# Substitutions in an antibody against 4-carboxymuconolactone decarboxylase

Target, 4-carboxymuconolactone decarboxylase from Sphingomonas aerophila (residues unprefixed): MLFGDVWADNALSPRDRSLVTIATLVGLYRHNELGFHLGEGLENGLTRNEIVAAITHTAFDASWPTAMAAVNVARDALKDA

Starting Fv (heavy chain H:, light chain L:, each numbered sequentially): VH: QVQLVQSGAEVKKPGSSVKVSCKASGGTSDVNIYSWVRQAPGQGLEWMGWILDALEITNYAQKFQGRVIITADESSNTAYMELNSLKSEDTAVYYCAKTAFSFDEDNNVTDFFETYIWGQGTMVTVSS VL: DIVLTQTPLSLPVSLGDQASISCRSSQSLVNSNGDTYRHWYLQKPGQSPKLLIYKVSDRASGVPDRFSGSGSGTDFTLKISRVEAEDLGVYFCSQDLGPRYITFGAGTKLELK

All structures and outcomes here were computed, and none was confirmed by experiment.

## H:isoleucine 33 to valine, H:phenylalanine 103 to lysine, L:asparagine 33 to leucine

H:Ile33 in CDR-H1 lay against Trp64, H:Phe103 in CDR-H3 against Met68 and Asn72, and L:Asn33 in CDR-L1 had no lasting contact. The variant was expected to bind more weakly than the starting design. The valine added Met68 and the leucine grazed Ser63 and Thr66, but the lysine held nothing, suggesting that lost aromatic packing mattered.

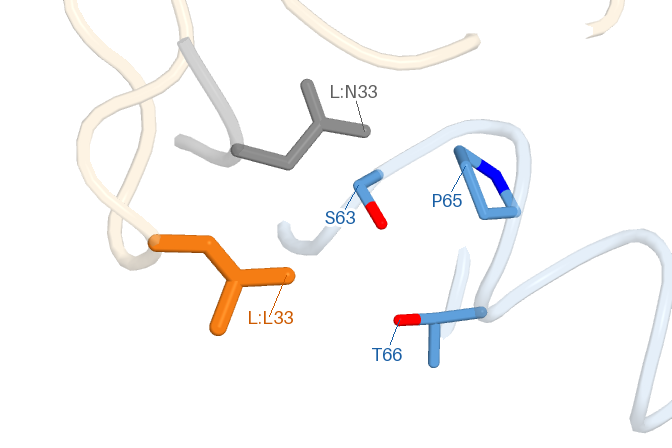
L:asparagine 33 to leucine near Ser63, Pro65 and Thr66, with the old side chain gray, the new orange and target residues blue. Throughout, dashed lines are the polar contacts of just the one model drawn; some don't hold up in repeat predictions, and the text doesn't count them.

## H:valine 31 to isoleucine

H:Val31 in CDR-H1 touched Val71 and Asn72. The substitution left predicted binding about level and was not kept. Isoleucine also reached Arg75, but framework H:Glu74 lost its salt bridge there, perhaps an even trade.

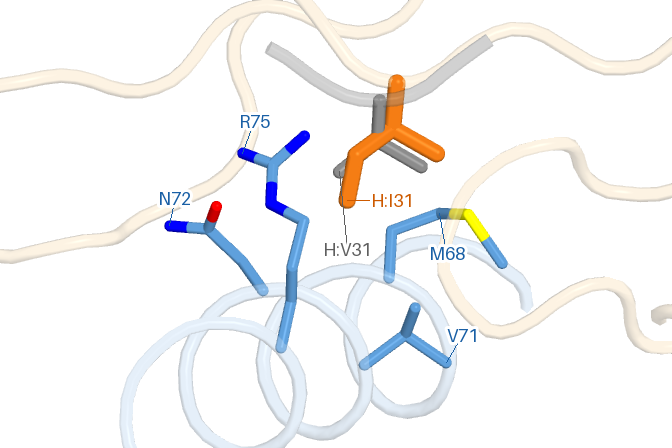
H:valine 31 to isoleucine beside Met68, Val71, Asn72 and Arg75.

## H:alanine 54 to glutamine, H:phenylalanine 101 to valine, H:phenylalanine 103 to threonine, L:leucine 97 to isoleucine

H:Ala54 in CDR-H2 met Arg75, the CDR-H3 phenylalanines covered Trp64, Met68 and Asn72, and L:Leu97 in CDR-L3 had no stable partner. As modelled, this was a far weaker binder. No reliable complex emerged, so removal of both rings was only a suspected cause.

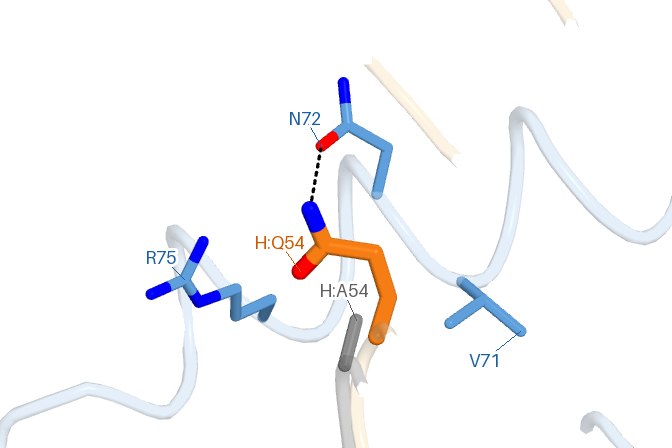
H:alanine 54 to glutamine near Val71, Asn72 and Arg75.

## H:isoleucine 33 to valine, H:valine 109 to proline, L:asparagine 33 to aspartate, L:glycine 98 to lysine

H:Ile33 touched Trp64, H:Val109 in CDR-H3 touched Pro65, L:Gly98 in CDR-L3 skimmed Trp64, and L:Asn33 was unengaged. Stronger binding was predicted, and the variant became the running best. The valine only brushed Trp64, but proline added Met68, aspartate met Ser63 and Pro65, and lysine lay against acidic Asp61. Broader coverage and complementary charge may both have helped.

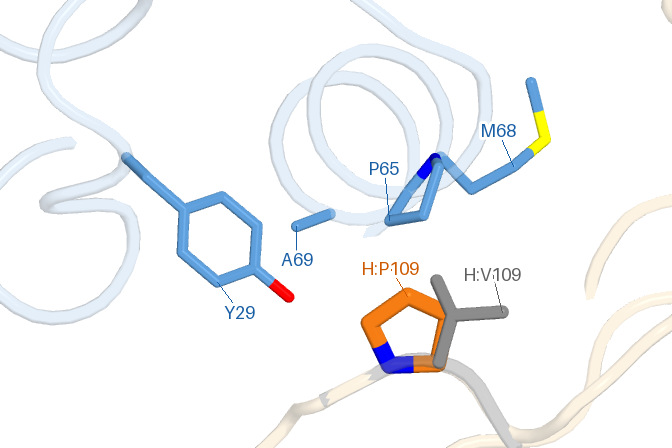
H:valine 109 to proline beside Tyr29, Pro65, Met68 and Ala69.

## H:asparagine 107 to glycine, H:phenylalanine 113 to proline, L:valine 30 to leucine

In CDR-H3, H:Asn107 hydrogen-bonded to His31 and Asn32 while H:Phe113 grazed Trp64; L:Val30 in CDR-L1 made no steady contact. These substitutions made the modelled binder stickier and were carried forward. Glycine barely met the target and the other two had no firm partner, although H:Val31 gained Met68 and Arg75. The gain may have come indirectly, through loop shape.

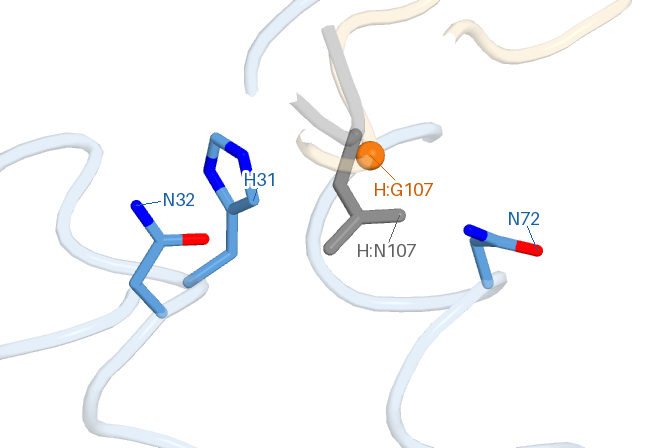
H:asparagine 107 to glycine near His31, Asn32 and Asn72.

## L:leucine 97 to valine

L:Leu97 now skimmed Ala62, Ser63 and Trp64. The variant, modelled with the target, was seemingly a stronger binder and became the running best. Valine touched even less, but L:Arg100 gained a backbone hydrogen bond with Phe60, so the smaller side chain may have let CDR-L3 settle.

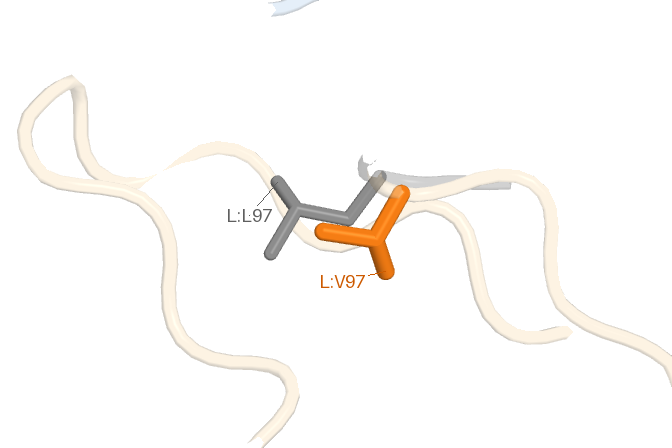
L:leucine 97 to valine, with no target residue close enough to draw.

## H:leucine 52 to asparagine, L:asparagine 31 to threonine, L:lysine 98 to tyrosine, L:proline 99 to threonine

H:Leu52 in CDR-H2 rested on Phe60, Met68 and Val71, and L:Asn31 in CDR-L1 grazed Ala62 and Ser63. L:Lys98 met Asp61, and L:Pro99 met Phe60, Ser63 and Trp64. Binding was expected to fall below the running best. L:Thr31 packed closer, L:Thr99 hydrogen-bonded to the target backbone and tyrosine kept Asp61, but H:Asn52 hardly touched the hydrophobic patch. Lost packing and charge plausibly outweighed the gains.

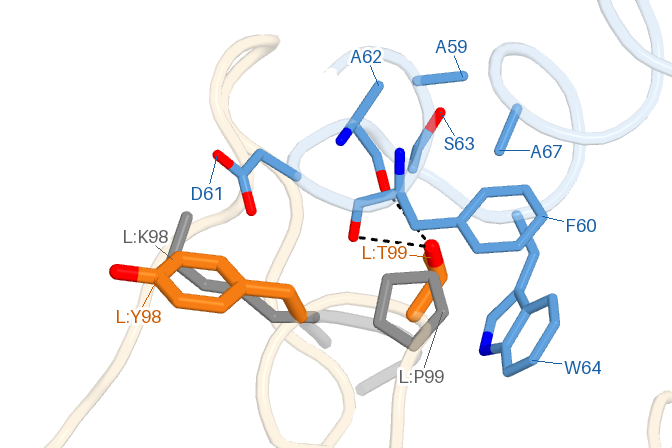
L:proline 99 to threonine and L:lysine 98 to tyrosine near Phe60, Asp61, Ala62, Ser63 and Trp64.

## H:phenylalanine 101 to leucine

H:Phe101 spanned Trp64 and Met68. This substitution alone made the binder far less sticky in the prediction. Leucine kept only Met68, and hydrogen bonds from H:Asp106 to His31 and H:Asn108 to Tyr29 disappeared. The ring probably both reached Trp64 and braced CDR-H3.

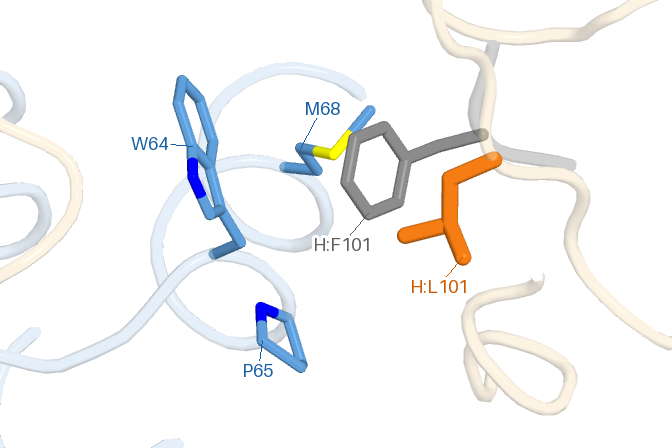
H:phenylalanine 101 to leucine beside Trp64, Pro65 and Met68.

## L:tyrosine 37 to isoleucine

L:Tyr37 in CDR-L1 lay against Trp64 and Pro65. The modelled variant appeared to be a weaker binder. Isoleucine held neither residue, presumably lacking the tyrosine's reach and flat face.

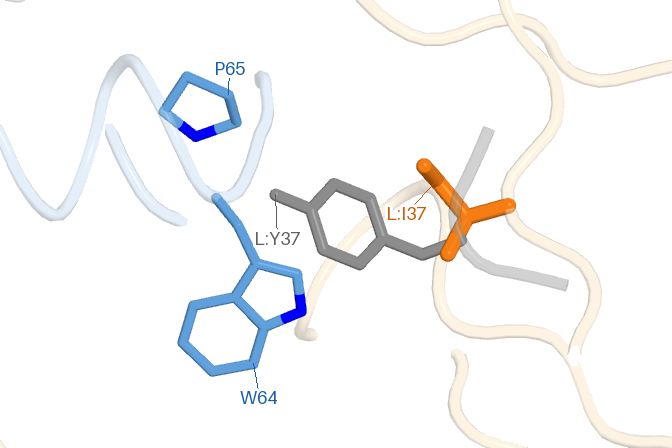
L:tyrosine 37 to isoleucine beside Trp64 and Pro65.

## H:phenylalanine 101 to methionine, H:phenylalanine 103 to threonine, H:proline 109 to methionine, L:valine 97 to asparagine

The three heavy-chain residues covered Trp64, Pro65, Met68, Ala69 and Asn72, while L:Val97 brushed Ala62 and Ser63. Far weaker binding was predicted. H:Met101 kept only Met68, H:Met109 only Ala69, threonine grazed Asn72 and asparagine lost touch. Flexible methionines apparently substituted poorly for rigid rings.

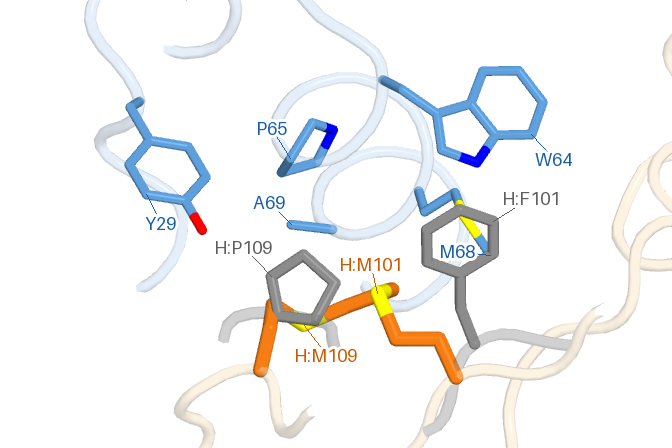
H:proline 109 and H:phenylalanine 101 to methionine near Tyr29, Trp64, Pro65, Met68 and Ala69.

## H:aspartate 30 to histidine, H:leucine 52 to isoleucine, L:isoleucine 102 to arginine

H:Asp30 in CDR-H1 skimmed Arg75, H:Leu52 covered Phe60, Met68 and Val71, and L:Ile102 in CDR-L3 grazed Trp64. Together the substitutions sharply reduced predicted binding. The binder could not be placed with confidence, leaving no contacts to explain why.

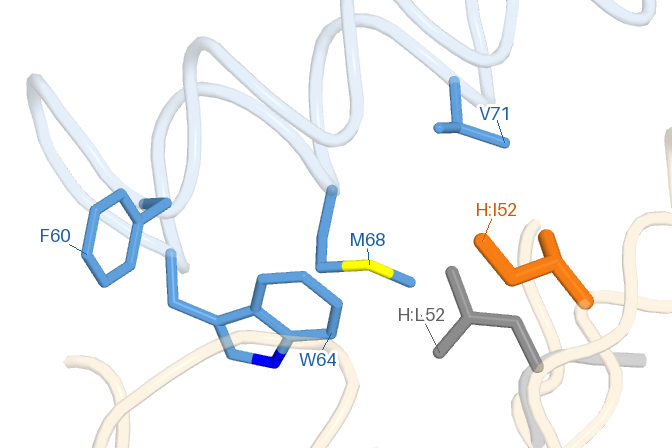
H:leucine 52 to isoleucine near Phe60, Trp64, Met68 and Val71.

## L:lysine 98 to glycine

L:Lys98 rested against Asp61. This reversion was a weaker binder as modelled. Glycine lost that contact, L:Tyr37 lost Pro65 and L:Asp96 lost a backbone hydrogen bond to Trp64. Lysine thus appeared to contribute in its own right, perhaps through charge and by steadying the loop.

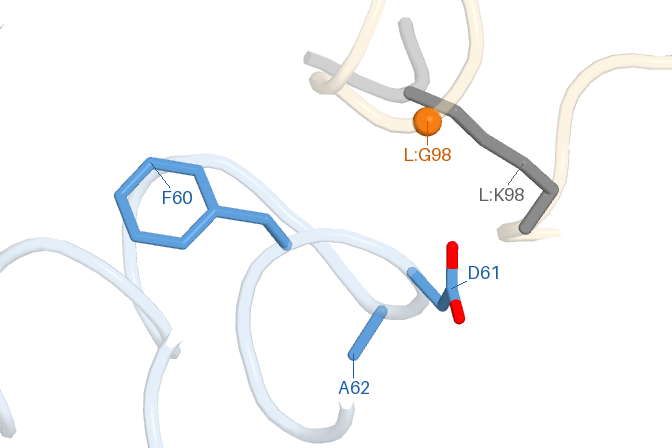
L:lysine 98 to glycine near Phe60, Asp61 and Ala62.

## H:leucine 52 to valine, H:phenylalanine 103 to valine, H:glycine 107 to serine, L:aspartate 33 to glutamate

H:Leu52 and H:Phe103 shared Met68 and also met Phe60, Val71 and Asn72. H:Gly107 bonded to His31 through its backbone, and L:Asp33 skimmed Ser63 and Pro65. The variant was expected to bind more weakly. Serine kept the bond and glutamate packed against Pro65, but H:Val52 lost Val71 and H:Val103 lost Met68, probably because both were too short.

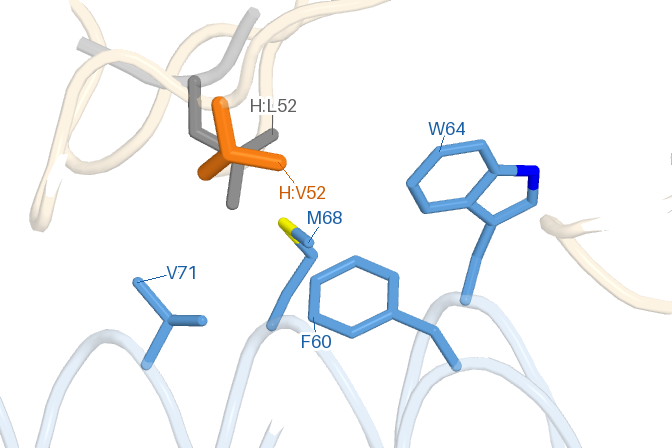
H:leucine 52 to valine beside Phe60, Trp64, Met68 and Val71.

## H:aspartate 30 to serine

H:Asp30 barely reached Arg75. The substitution made the modelled binder no more or less sticky and was not kept. Serine formed a backbone hydrogen bond to Arg75, suggesting that the acidic side chain had contributed little.

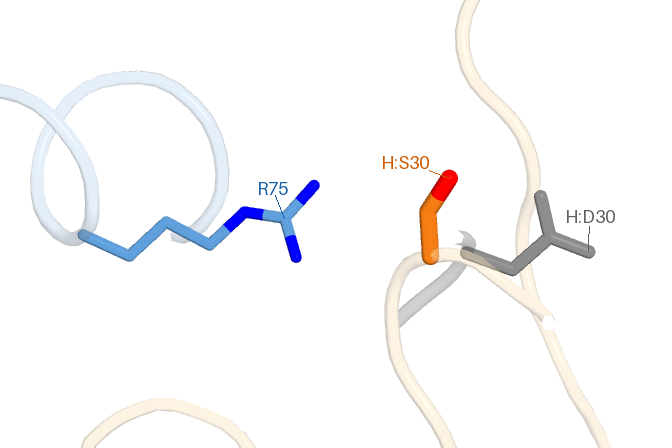
H:aspartate 30 to serine beside Arg75.

## H:valine 33 to isoleucine, L:tyrosine 37 to tryptophan, L:arginine 100 to leucine

H:Val33 and L:Tyr37 touched Trp64, the latter also Pro65. L:Arg100 in CDR-L3 formed a salt bridge with Asp61 and hydrogen bonds to the Thr56 and Phe60 backbone. The result was a far weaker predicted binder. Isoleucine added Met68, tryptophan lost Pro65, and leucine lost all the arginine's contacts, the likeliest though unisolated cause.

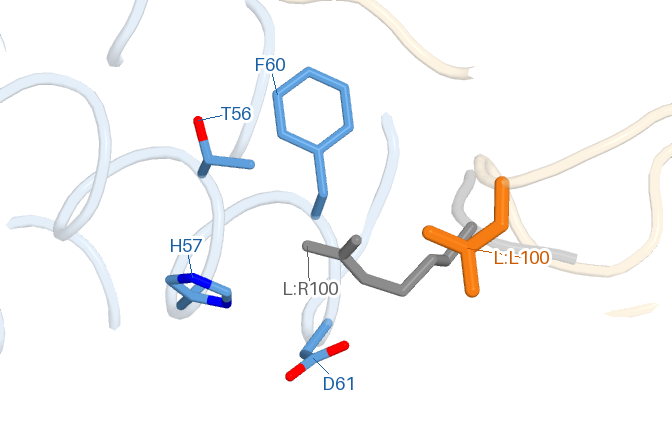
L:arginine 100 to leucine near Thr56, His57, Phe60 and Asp61.

## H:leucine 55 to phenylalanine, H:phenylalanine 103 to tyrosine, H:aspartate 106 to glycine, H:proline 109 to isoleucine

H:Leu55 in CDR-H2 met Val52, Val71, Ala74 and Arg75. H:Phe103 and H:Pro109 covered Pro65, Met68, Ala69 and Asn72, and the H:Asp106 backbone bonded to His31. Far weaker binding was expected. Phenylalanine added Arg48 and Leu78, tyrosine bonded to the Met68 backbone and glycine kept His31, but isoleucine retained only Met68. CDR-L3 lost backbone bonds to Phe60 and Trp64, so added bulk may have shifted the fit.

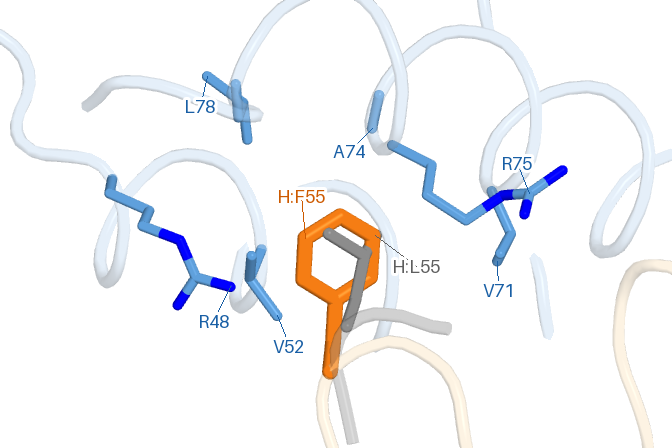
H:leucine 55 to phenylalanine among Arg48, Val52, Val71, Ala74, Arg75 and Leu78.

## H:valine 31 to tryptophan, H:phenylalanine 103 to glutamate, L:aspartate 35 to glutamate

H:Val31 touched Met68, Val71 and Arg75, H:Phe103 touched Met68 and Asn72, and L:Asp35 in CDR-L1 grazed Pro65. The substitutions left the modelled binder much less sticky. Tryptophan added Asn72, but H:Glu103 merely brushed Arg75, L:Glu35 held nothing, and CDR-H3 lost bonds to Tyr29 and His31. A charge probably suited the Met68 surface poorly, and tryptophan may have crowded it.

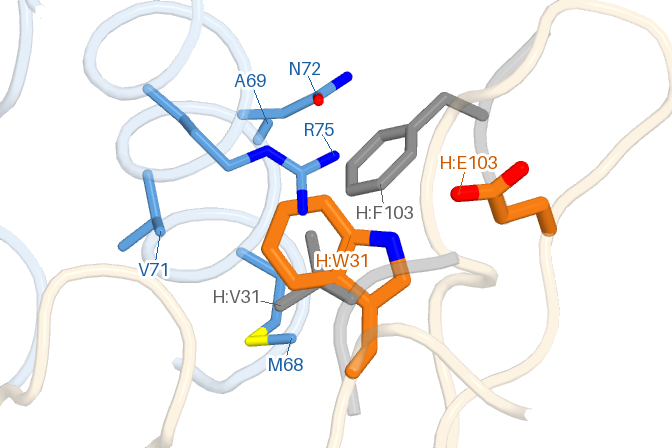
H:valine 31 to tryptophan and H:phenylalanine 103 to glutamate near Met68, Ala69, Val71, Asn72 and Arg75.

## The final design

The best design was the variant that introduced L:leucine 97 to valine: VH: QVQLVQSGAEVKKPGSSVKVSCKASGGTSDVNVYSWVRQAPGQGLEWMGWILDALEITNYAQKFQGRVIITADESSNTAYMELNSLKSEDTAVYYCAKTAFSFDEDGNPTDFPETYIWGQGTMVTVSS VL: DIVLTQTPLSLPVSLGDQASISCRSSQSLLNSDGDTYRHWYLQKPGQSPKLLIYKVSDRASGVPDRFSGSGSGTDFTLKISRVEAEDLGVYFCSQDVKPRYITFGAGTKLELK

It also carried H:Val33, H:Gly107, H:Pro109, H:Pro113, L:Leu30, L:Asp33 and L:Lys98. Its interface was confidently modelled, and its predicted binding far exceeded the starting design's.

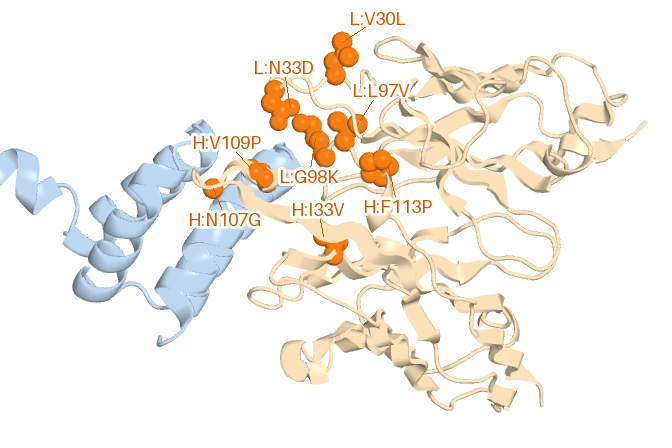
The final complex, with the target pale blue, the binder pale orange and substituted side chains as orange spheres.

## What the target wanted

The predictions favored hydrophobic coverage of the helical surface formed by Phe60, Trp64, Pro65, Met68 and Val71. Single substitutions supported aromatic rings at H:Phe101 and L:Tyr37. Combined variants suggested keeping H:Phe103, H:Leu52 and compact H:Pro109, while H:Trp50, H:Leu55, H:Ile57 and L:Pro99 completed the packing.

Around Asp61, the predictions favored basic side chains at L:Lys98 and L:Arg100, beside a small L:Val97. CDR-H3 hydrogen bonds to Tyr29 and His31 held another edge, and H:Asp30 and H:Val31 tolerated modest changes near Arg75.

The changes to avoid were removing the central rings, placing polar or charged groups on the hydrophobic patch and stripping the basic residues near Asp61. Larger side chains that added contacts did not rescue variants that lost these anchors.